# Editing a nanobody against a winged helix-turn-helix regulator

The target was a bacterial winged helix-turn-helix transcriptional regulator.

Target sequence: MPDGPPTWHFLSNHAHVLISIAVDPDLTVRELAQHIGITERAVIRIIGELDEGGFLERTREGRRNHYEVHLDRPLRHPVEAHCTVGDLVQMHLKEEMAGQEG

Starting nanobody, numbered sequentially along the chain: QVQLVESGGGLVQAGGSLRLSCAASRRSESIYVMAWFRQAPGKEREFVAKIVFVLSITTYGDSVKGRFTISRDNAEYLVYLQMDSLKPEDTAVYYCAASTEIGRGRRAENYDYWGQGTQVTVSS

Folding the sequences together gives this model.
């Protein structure tokens, strides 16, 4: 089909994973993969890179990973390093608040 | 403040279906997630399902996955719990819960507002 999904997105899959975990920390690797539209292997790699970079912490609770997202961390690219992970997450929340109570 | 009202509880035979509704009123604050919990006599409150509105992400407790479906009506803060293939062990008081903060998981302590509960009884 010539009119398939977009060939590019404004945000990277790292951002998609980080935002999704910040909004819902109970998501499994499989659920993240299905939600974002990438492979489970890619999700595992991205979480590892985010953990190594200090953007989230992963701990084990029984059979489940538990994630803590560091909202106060600056974004990595110099163009946006004045913004934090929290600012990135907040982008997704603004329309919900504006649409209900004005 | 947010006020939650559940409806749709009742008596149903095993193998049957039931649909619960939860309506949020007094929408002075944005709601980011709504959830269902249940509590059977003598047991602790158990997570059943949640829906995160911003991303439309649904999550289910292990004991109900594949049988229950949570959904919402975007025109109003109205959430449904479709319960199929009901078993006697699903008998409980079902509570609707909501949070005005993101990042809220499966624990009851993460929810700011609660309904009064609606009884679901599944006979064998």
């Amino acid at each position: 089909m010539p009119d398939g999904p977009p060939t590019w997105h404004f945000l990277s899959n790292h951002a998609h994973v980080l935002i999704s975990i910040a909004v819902d920390p109970d998501l499994t690797v499989r659920e993240l993969a299905q939600h974002i539209g990438i492979t489970e292997r890619a999700v595992i790699r991205i979480i590892g890179e985010l953990d190594e970079g200090g953007f989230l912490e992963r701990t084990r609770e029984g059979r489940r990973n538990h994630y803590e997202v560091h909202l106060d961390r600056p974004l990595r690219h110099p163009v946006e390093a004045h913004c934090t992970v929290g600012d990135l997450v907040q982008m997704h929340l603004k329309e919900e608040m504006a649409g209900q109570e004005g | 403040q947010v006020q939650l009202v559940e409806s749709g509880g009742g008596l149903v035979q095993a193998g049957g279906s039931l649909r619960l509704s939860c309506a949020a009123s007094r929408r002075s604050e944005s709601i980011y997630v709504m959830a269902w919990f249940r509590q059977a006599p003598g047991k602790e409150r158990e997570f059943v399902a949640k829906i995160v509105f911003v991303l439309s992400i649904t999550t289910y407790g292990d004991s109900v996955k594949g049988r229950f479906t949570i959904s919402r009506d975007n025109a109003e803060y109205l959430v449904y719990l479709q319960m199929d293939s009901l078993k006697p062990e699903d008998t409980a008081v079902y509570y609707c819960a909501a949070s005005t903060e993101i990042g809220r998981g499966r624990r009851a302590e993460n929810y700011d507002y609660w309904g009064q509960g609606t009884q679901v009884t599944v006979s064998s």

All structures and binding effects described here were computed, not measured.

## Variant 1: I57Y+T59H+G105E

The I57Y+T59H+G105E mutant showed enhanced predicted binding and became the parent. In CDR2, Y57 kept isoleucine's contacts with target L27 and H35 and also reached D24. H59 retained threonine's hydrogen bond to target D24 while adding packing against D24, D26 and L27. In CDR3, where glycine had only grazed target D26, E105 lay against target P25 and hydrogen-bonded to H66, despite the nearby negative charge of D26.

The larger side chains plausibly covered this target loop better. However, the pose also shifted, costing binder Y77 its hydrogen bond to target E96, and no single edit could be credited.

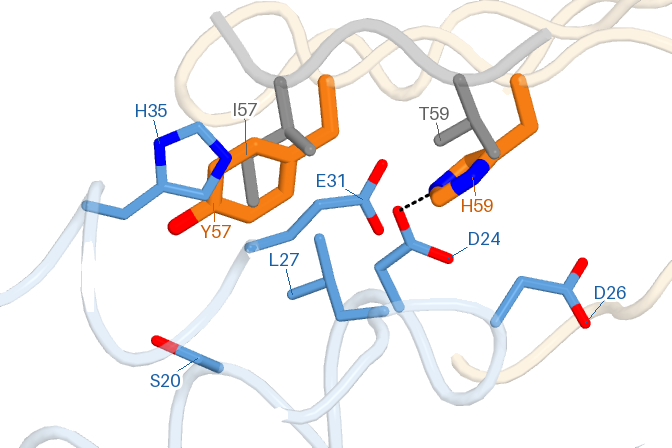
I57Y+T59H near target D24, D26, L27 and H35, with old side chains gray, new ones orange and target residues blue. These views use one predicted model apiece and draw its polar contacts as dashes; the text counts only contacts that most of the models share.

## Variant 2: Y57L+H59T

Predicted affinity after Y57L+H59T fell sharply. The variant could not be placed reliably on the target, so its contacts were unknown. Removing both rings that had covered target D24 and L27 probably left CDR2 with too little packing surface.

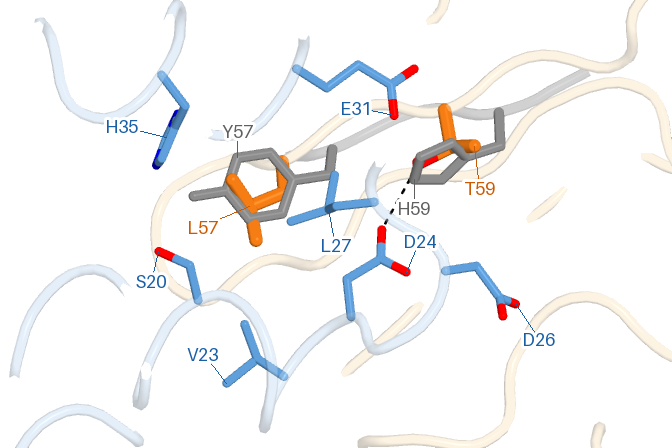
Y57L+H59T beside target D24, D26, L27 and H35.

## Variant 3: V52T+G103A+E105G

With V52T+G103A+E105G, the binder was predicted to hold the target less tightly. T52 still touched target D24 and added V23, while A103 preserved the backbone hydrogen bond to target A22. The visible loss came at binder position 105, where glycine gave up target P25 and H66, making that reversion the likeliest cause.

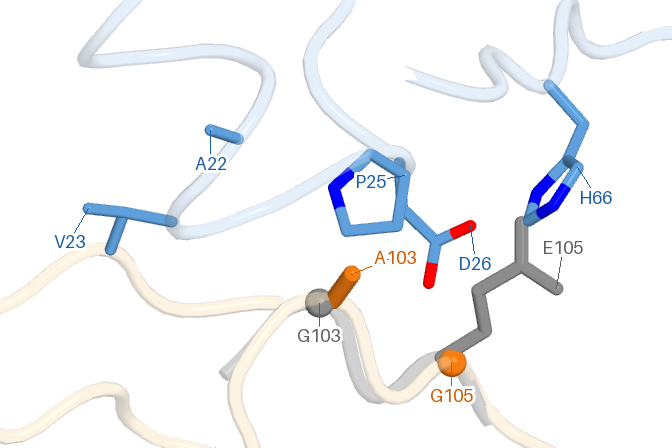
G103A+E105G with target A22, V23, P25, D26 and H66.

## Variant 4: S30G+H59T+E105G

The S30G+H59T+E105G mutant had diminished binding in the model. Neither serine nor glycine at CDR1 position 30 made a lasting contact. T59 kept the hydrogen bond to target D24 without histidine's packing, and G105 again lost target P25 and H66. The pose moved, and binder R106 lost a salt bridge to target D26. New contacts between Y57 and target S20 apparently could not compensate.

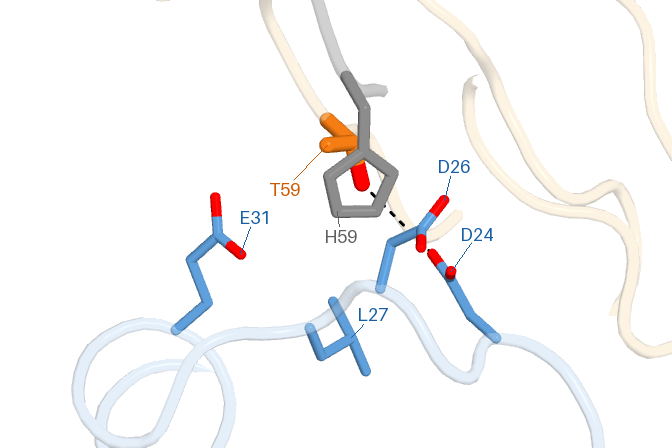
H59T beside target D24, D26, L27 and E31.

## Variant 5: Y32F+V52T+E105Q

Computed affinity after Y32F+V52T+E105Q was reduced. In CDR1, F32 rested on target L93 as tyrosine had, and T52 again added target V23. Q105 touched target H66 but lost the hydrogen bond to it, along with the P25 contact. The carboxylate's bond may have been worth more than relieving repulsion from target D26, although V52T was also a suspect.

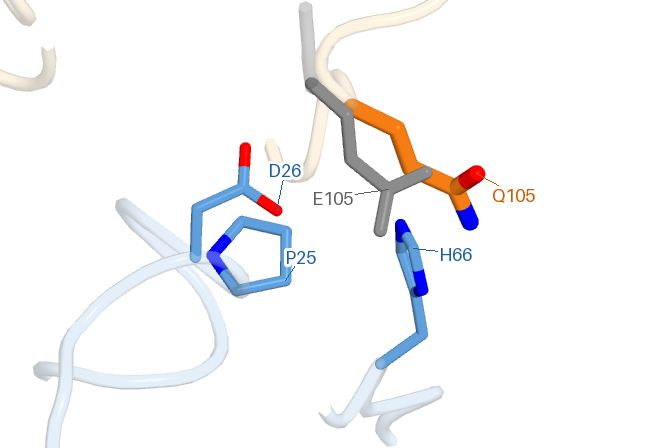
E105Q with target P25, D26 and H66.

## Variant 6: S30I+L55G

With S30I+L55G, the binder was expected to bind more tightly, and this became the parent. Where serine had made no stable contact, I30 packed against target M97, a natural hydrophobic pairing. CDR2 position 55 had no persistent partner before or after, while framework R72 gained a salt bridge to target E96. The added packing or a more flexible CDR2 could have contributed.

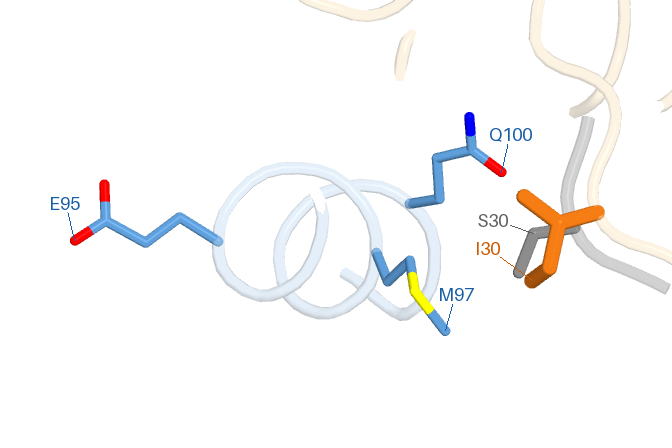
S30I near target E95, M97 and Q100.

## Variant 7: Y32F+K50H+T58S

For the Y32F+K50H+T58S mutant, predicted binding was greatly diminished, and no dependable complex emerged. In the parent, K50 in CDR2 formed salt bridges to target D24 and D26, Y32 met target L93, and T58 only brushed target E31. Histidine, being shorter than lysine and mostly neutral, probably could not serve the acidic pair.

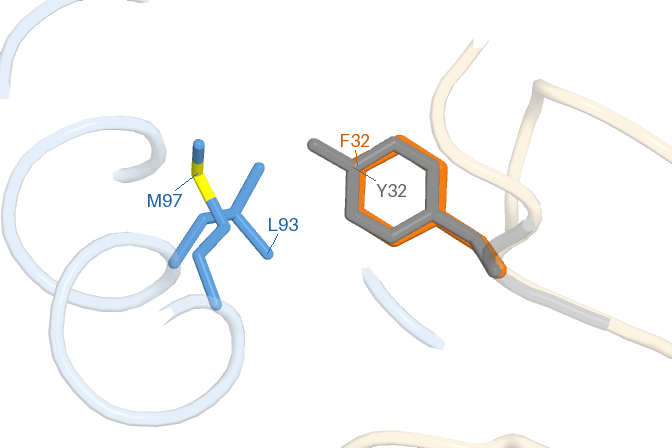
Y32F near target L93 and M97, with the variant overlaid on the parent's pose.

## Variant 8: Y57L+G103N

Modelled affinity after Y57L+G103N dropped steeply. L57 retained target D24 and L27 but no longer reached H35. Binder G103 had made backbone hydrogen bonds to target A22 and V23, whereas N103 kept only the A22 bond. Losing the aromatic ring, adding a side chain where the backbones met, or both could explain the drop.

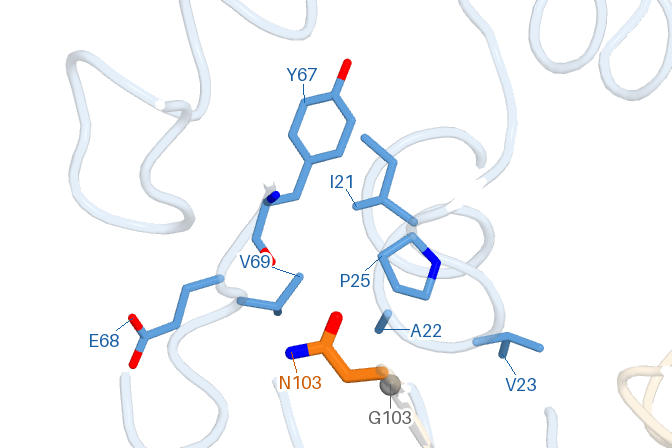
G103N beside target A22, V23, P25 and Y67.

## Variant 9: F53M+Y57D+H59N

With F53M+Y57D+H59N, the binder was predicted to bind far less tightly, and its placement was uncertain. F53 had only skimmed target E96 and Q100, but Y57 and H59 had both packed against target D24 and L27. Besides removing those rings, the edits introduced a negative charge that target D24 would likely repel.

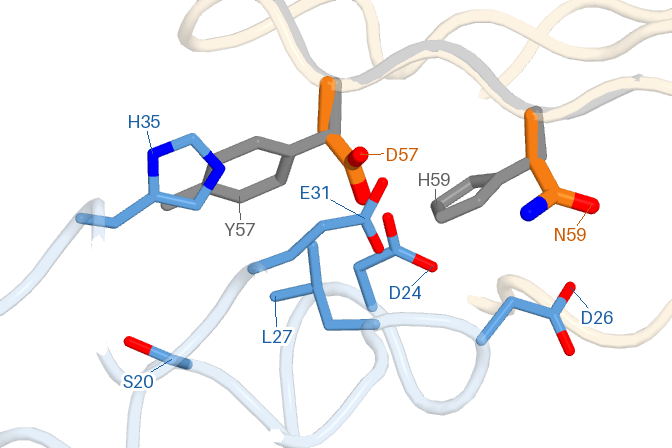
Y57D+H59N superimposed on the parent's pose, near target D24, D26, L27 and H35.

## Variant 10: K50N+F53H

The K50N+F53H mutant showed much weaker computed binding, with no trustworthy pose. Neutral asparagine could not replace lysine's salt bridges to target D24 and D26. That seemed a likelier explanation than changing the peripheral F53, though the edits were not separated.

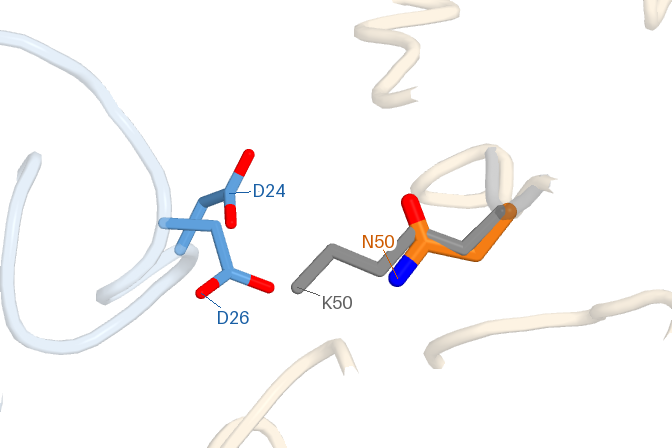
K50N near target D24 and D26, with the variant placed in the parent's pose.

## Variant 11: K50N+I102Q

Expected affinity after K50N+I102Q was greatly reduced, and the binding geometry was unresolved. The charge at binder position 50 was again gone, and CDR3 lost the isoleucine that had sat against target V23 and L93. A polar amide was presumably a poor match for those hydrophobic helix residues.

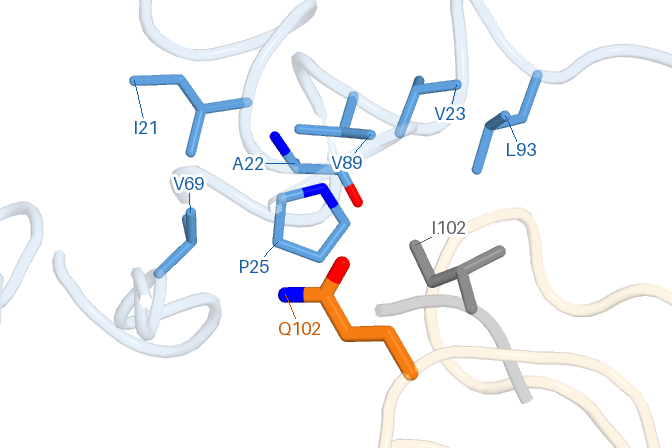
I102Q among target A22, V23, V89 and L93.

## Variant 12: V52T+H59T+I102F

With V52T+H59T+I102F, the modelled binder held on far less tightly and found no convincing pose. V52 and H59 had both contacted target D24, and I102 had met target V23 and L93. Phenylalanine may have been too bulky there, but the other edits had each already appeared in weaker variants.

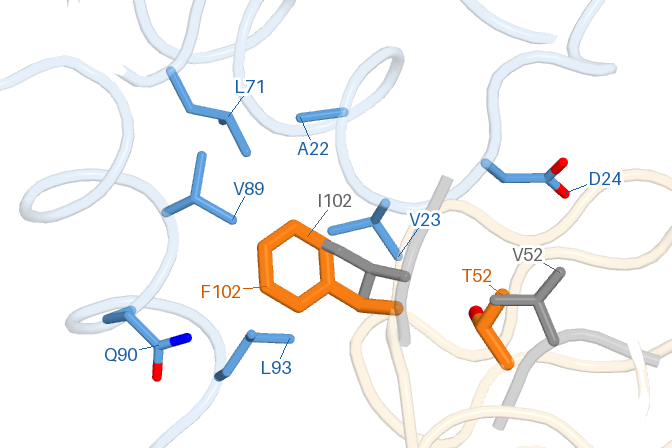
I102F+V52T with target V23, D24, V89 and L93.

## Variant 13: I30G+I102L

The I30G+I102L mutant had diminished predicted binding. G30 gave up the contact with target M97. L102 kept target L93 but lost V23, and neighbouring binder G103 lost its backbone hydrogen bond to that same valine. This suggested that shape mattered at position 102 as well as hydrophobicity, though the CDR1 loss could also account for the result.

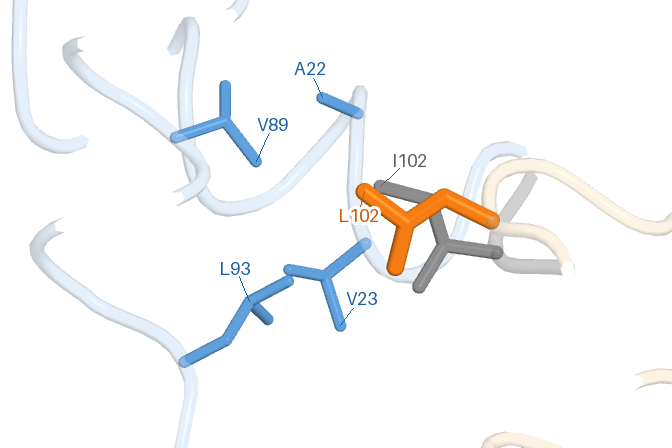
I102L beside target A22, V23, V89 and L93.

## Variant 14: V52R+H59I

Predicted affinity after V52R+H59I was much lower, with no reliable structure to inspect. Isoleucine could not supply H59's side-chain hydrogen bond to target D24. Arginine offered a complementary charge for that aspartate, but may not have fitted the space valine had occupied.

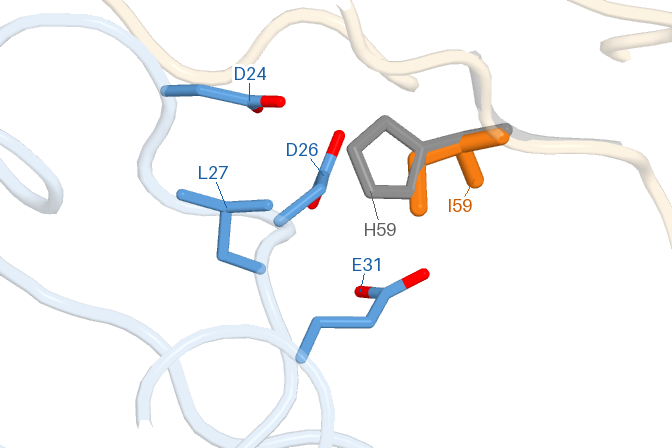
H59I mapped onto the parent's pose, near target D24, D26, L27 and E31.

## Variant 15: S28T+V33I+N110Q

With S28T+V33I+N110Q, the binder was computed to bind more tightly, and it became the parent. Positions 28 and 33 in CDR1 and 110 in CDR3 made no consistent target contact before or after these conservative edits, so the contacts did not explain the gain.

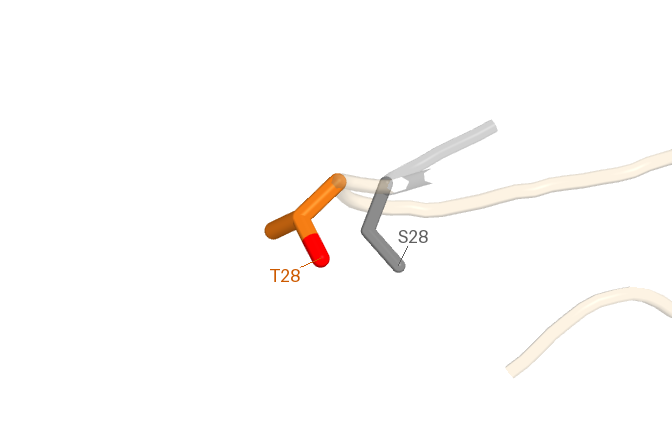
S28T, with no target residue near enough to draw.

## Variant 16: F53H+H59R+R107A

The F53H+H59R+R107A mutant showed a large loss of predicted binding. H53 touched target E96 as F53 did in this parent, and CDR3 position 107 had no stable contact either way. R59 gained a salt bridge to target E31 and a hydrogen bond to the D26 backbone, but let go of D24. Binder Y32, Y77 and R106 also lost packing against target E96, Q100 and D26, respectively. The longer arginine may have reached new partners at the expense of the wider fit.

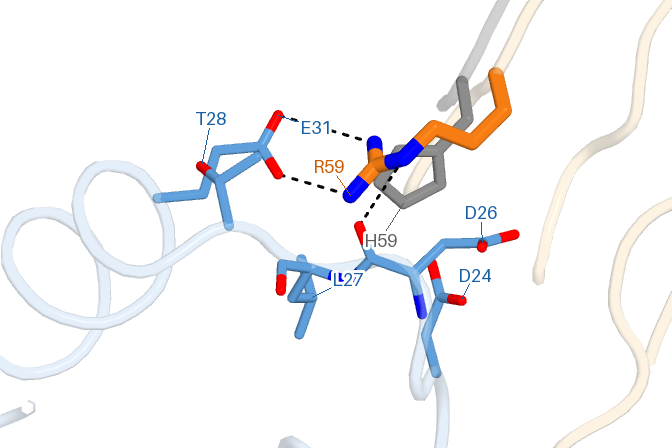
H59R near target D24, D26, L27 and E31.

## The final design and what the target wants

The best design was variant 15, carrying S28T+S30I+V33I+L55G+I57Y+T59H+G105E+N110Q. Its predicted binding was far better than the starting nanobody's, and its interface was modelled with moderate confidence.

Final sequence: QVQLVESGGGLVQAGGSLRLSCAASRRTEIIYIMAWFRQAPGKEREFVAKIVFVGSYTHYGDSVKGRFTISRDNAEYLVYLQMDSLKPEDTAVYYCAASTEIGRERRAEQYDYWGQGTQVTVSS

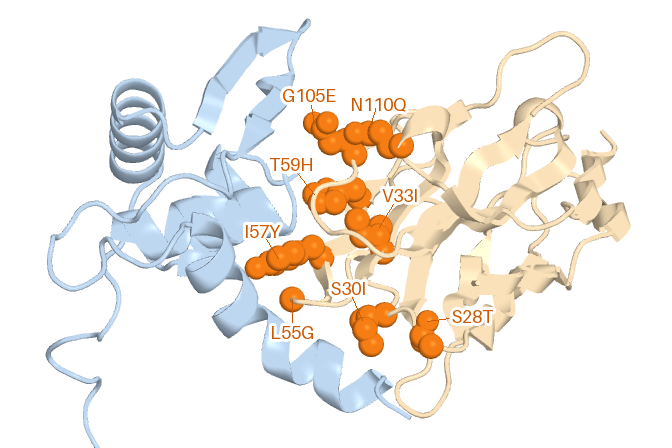
The final complex, with the target pale blue, the binder pale orange and side chains that differ from the start as orange spheres.

Because edits always came in groups, the preferences at individual positions remained inferences. Around the target's acidic D24–L27 loop, the predictions favored lysine at binder position 50 to bridge both aspartates, a compact valine at 52, tyrosine at 57 to reach target H35, and histidine at 59 to combine packing with a hydrogen bond to target D24. Glutamate at binder position 105 added a bond to target H66.

Against the helices, they favored isoleucine at binder position 102 for target V23 and L93, glycine at 103 for close backbone pairing, and isoleucine at 30 for target M97. Binder Y32, V54 and R72 supplied further contacts around target L93 and E96.

The predictions argued against removing the charge of binder K50, replacing the rings at 57 and 59, dropping the carboxylate at 105, or changing the shape or polarity of 102. Variants with arginine at 52 or 59 also fared poorly, suggesting that this acidic surface rewarded positive charge only where the side chain fitted.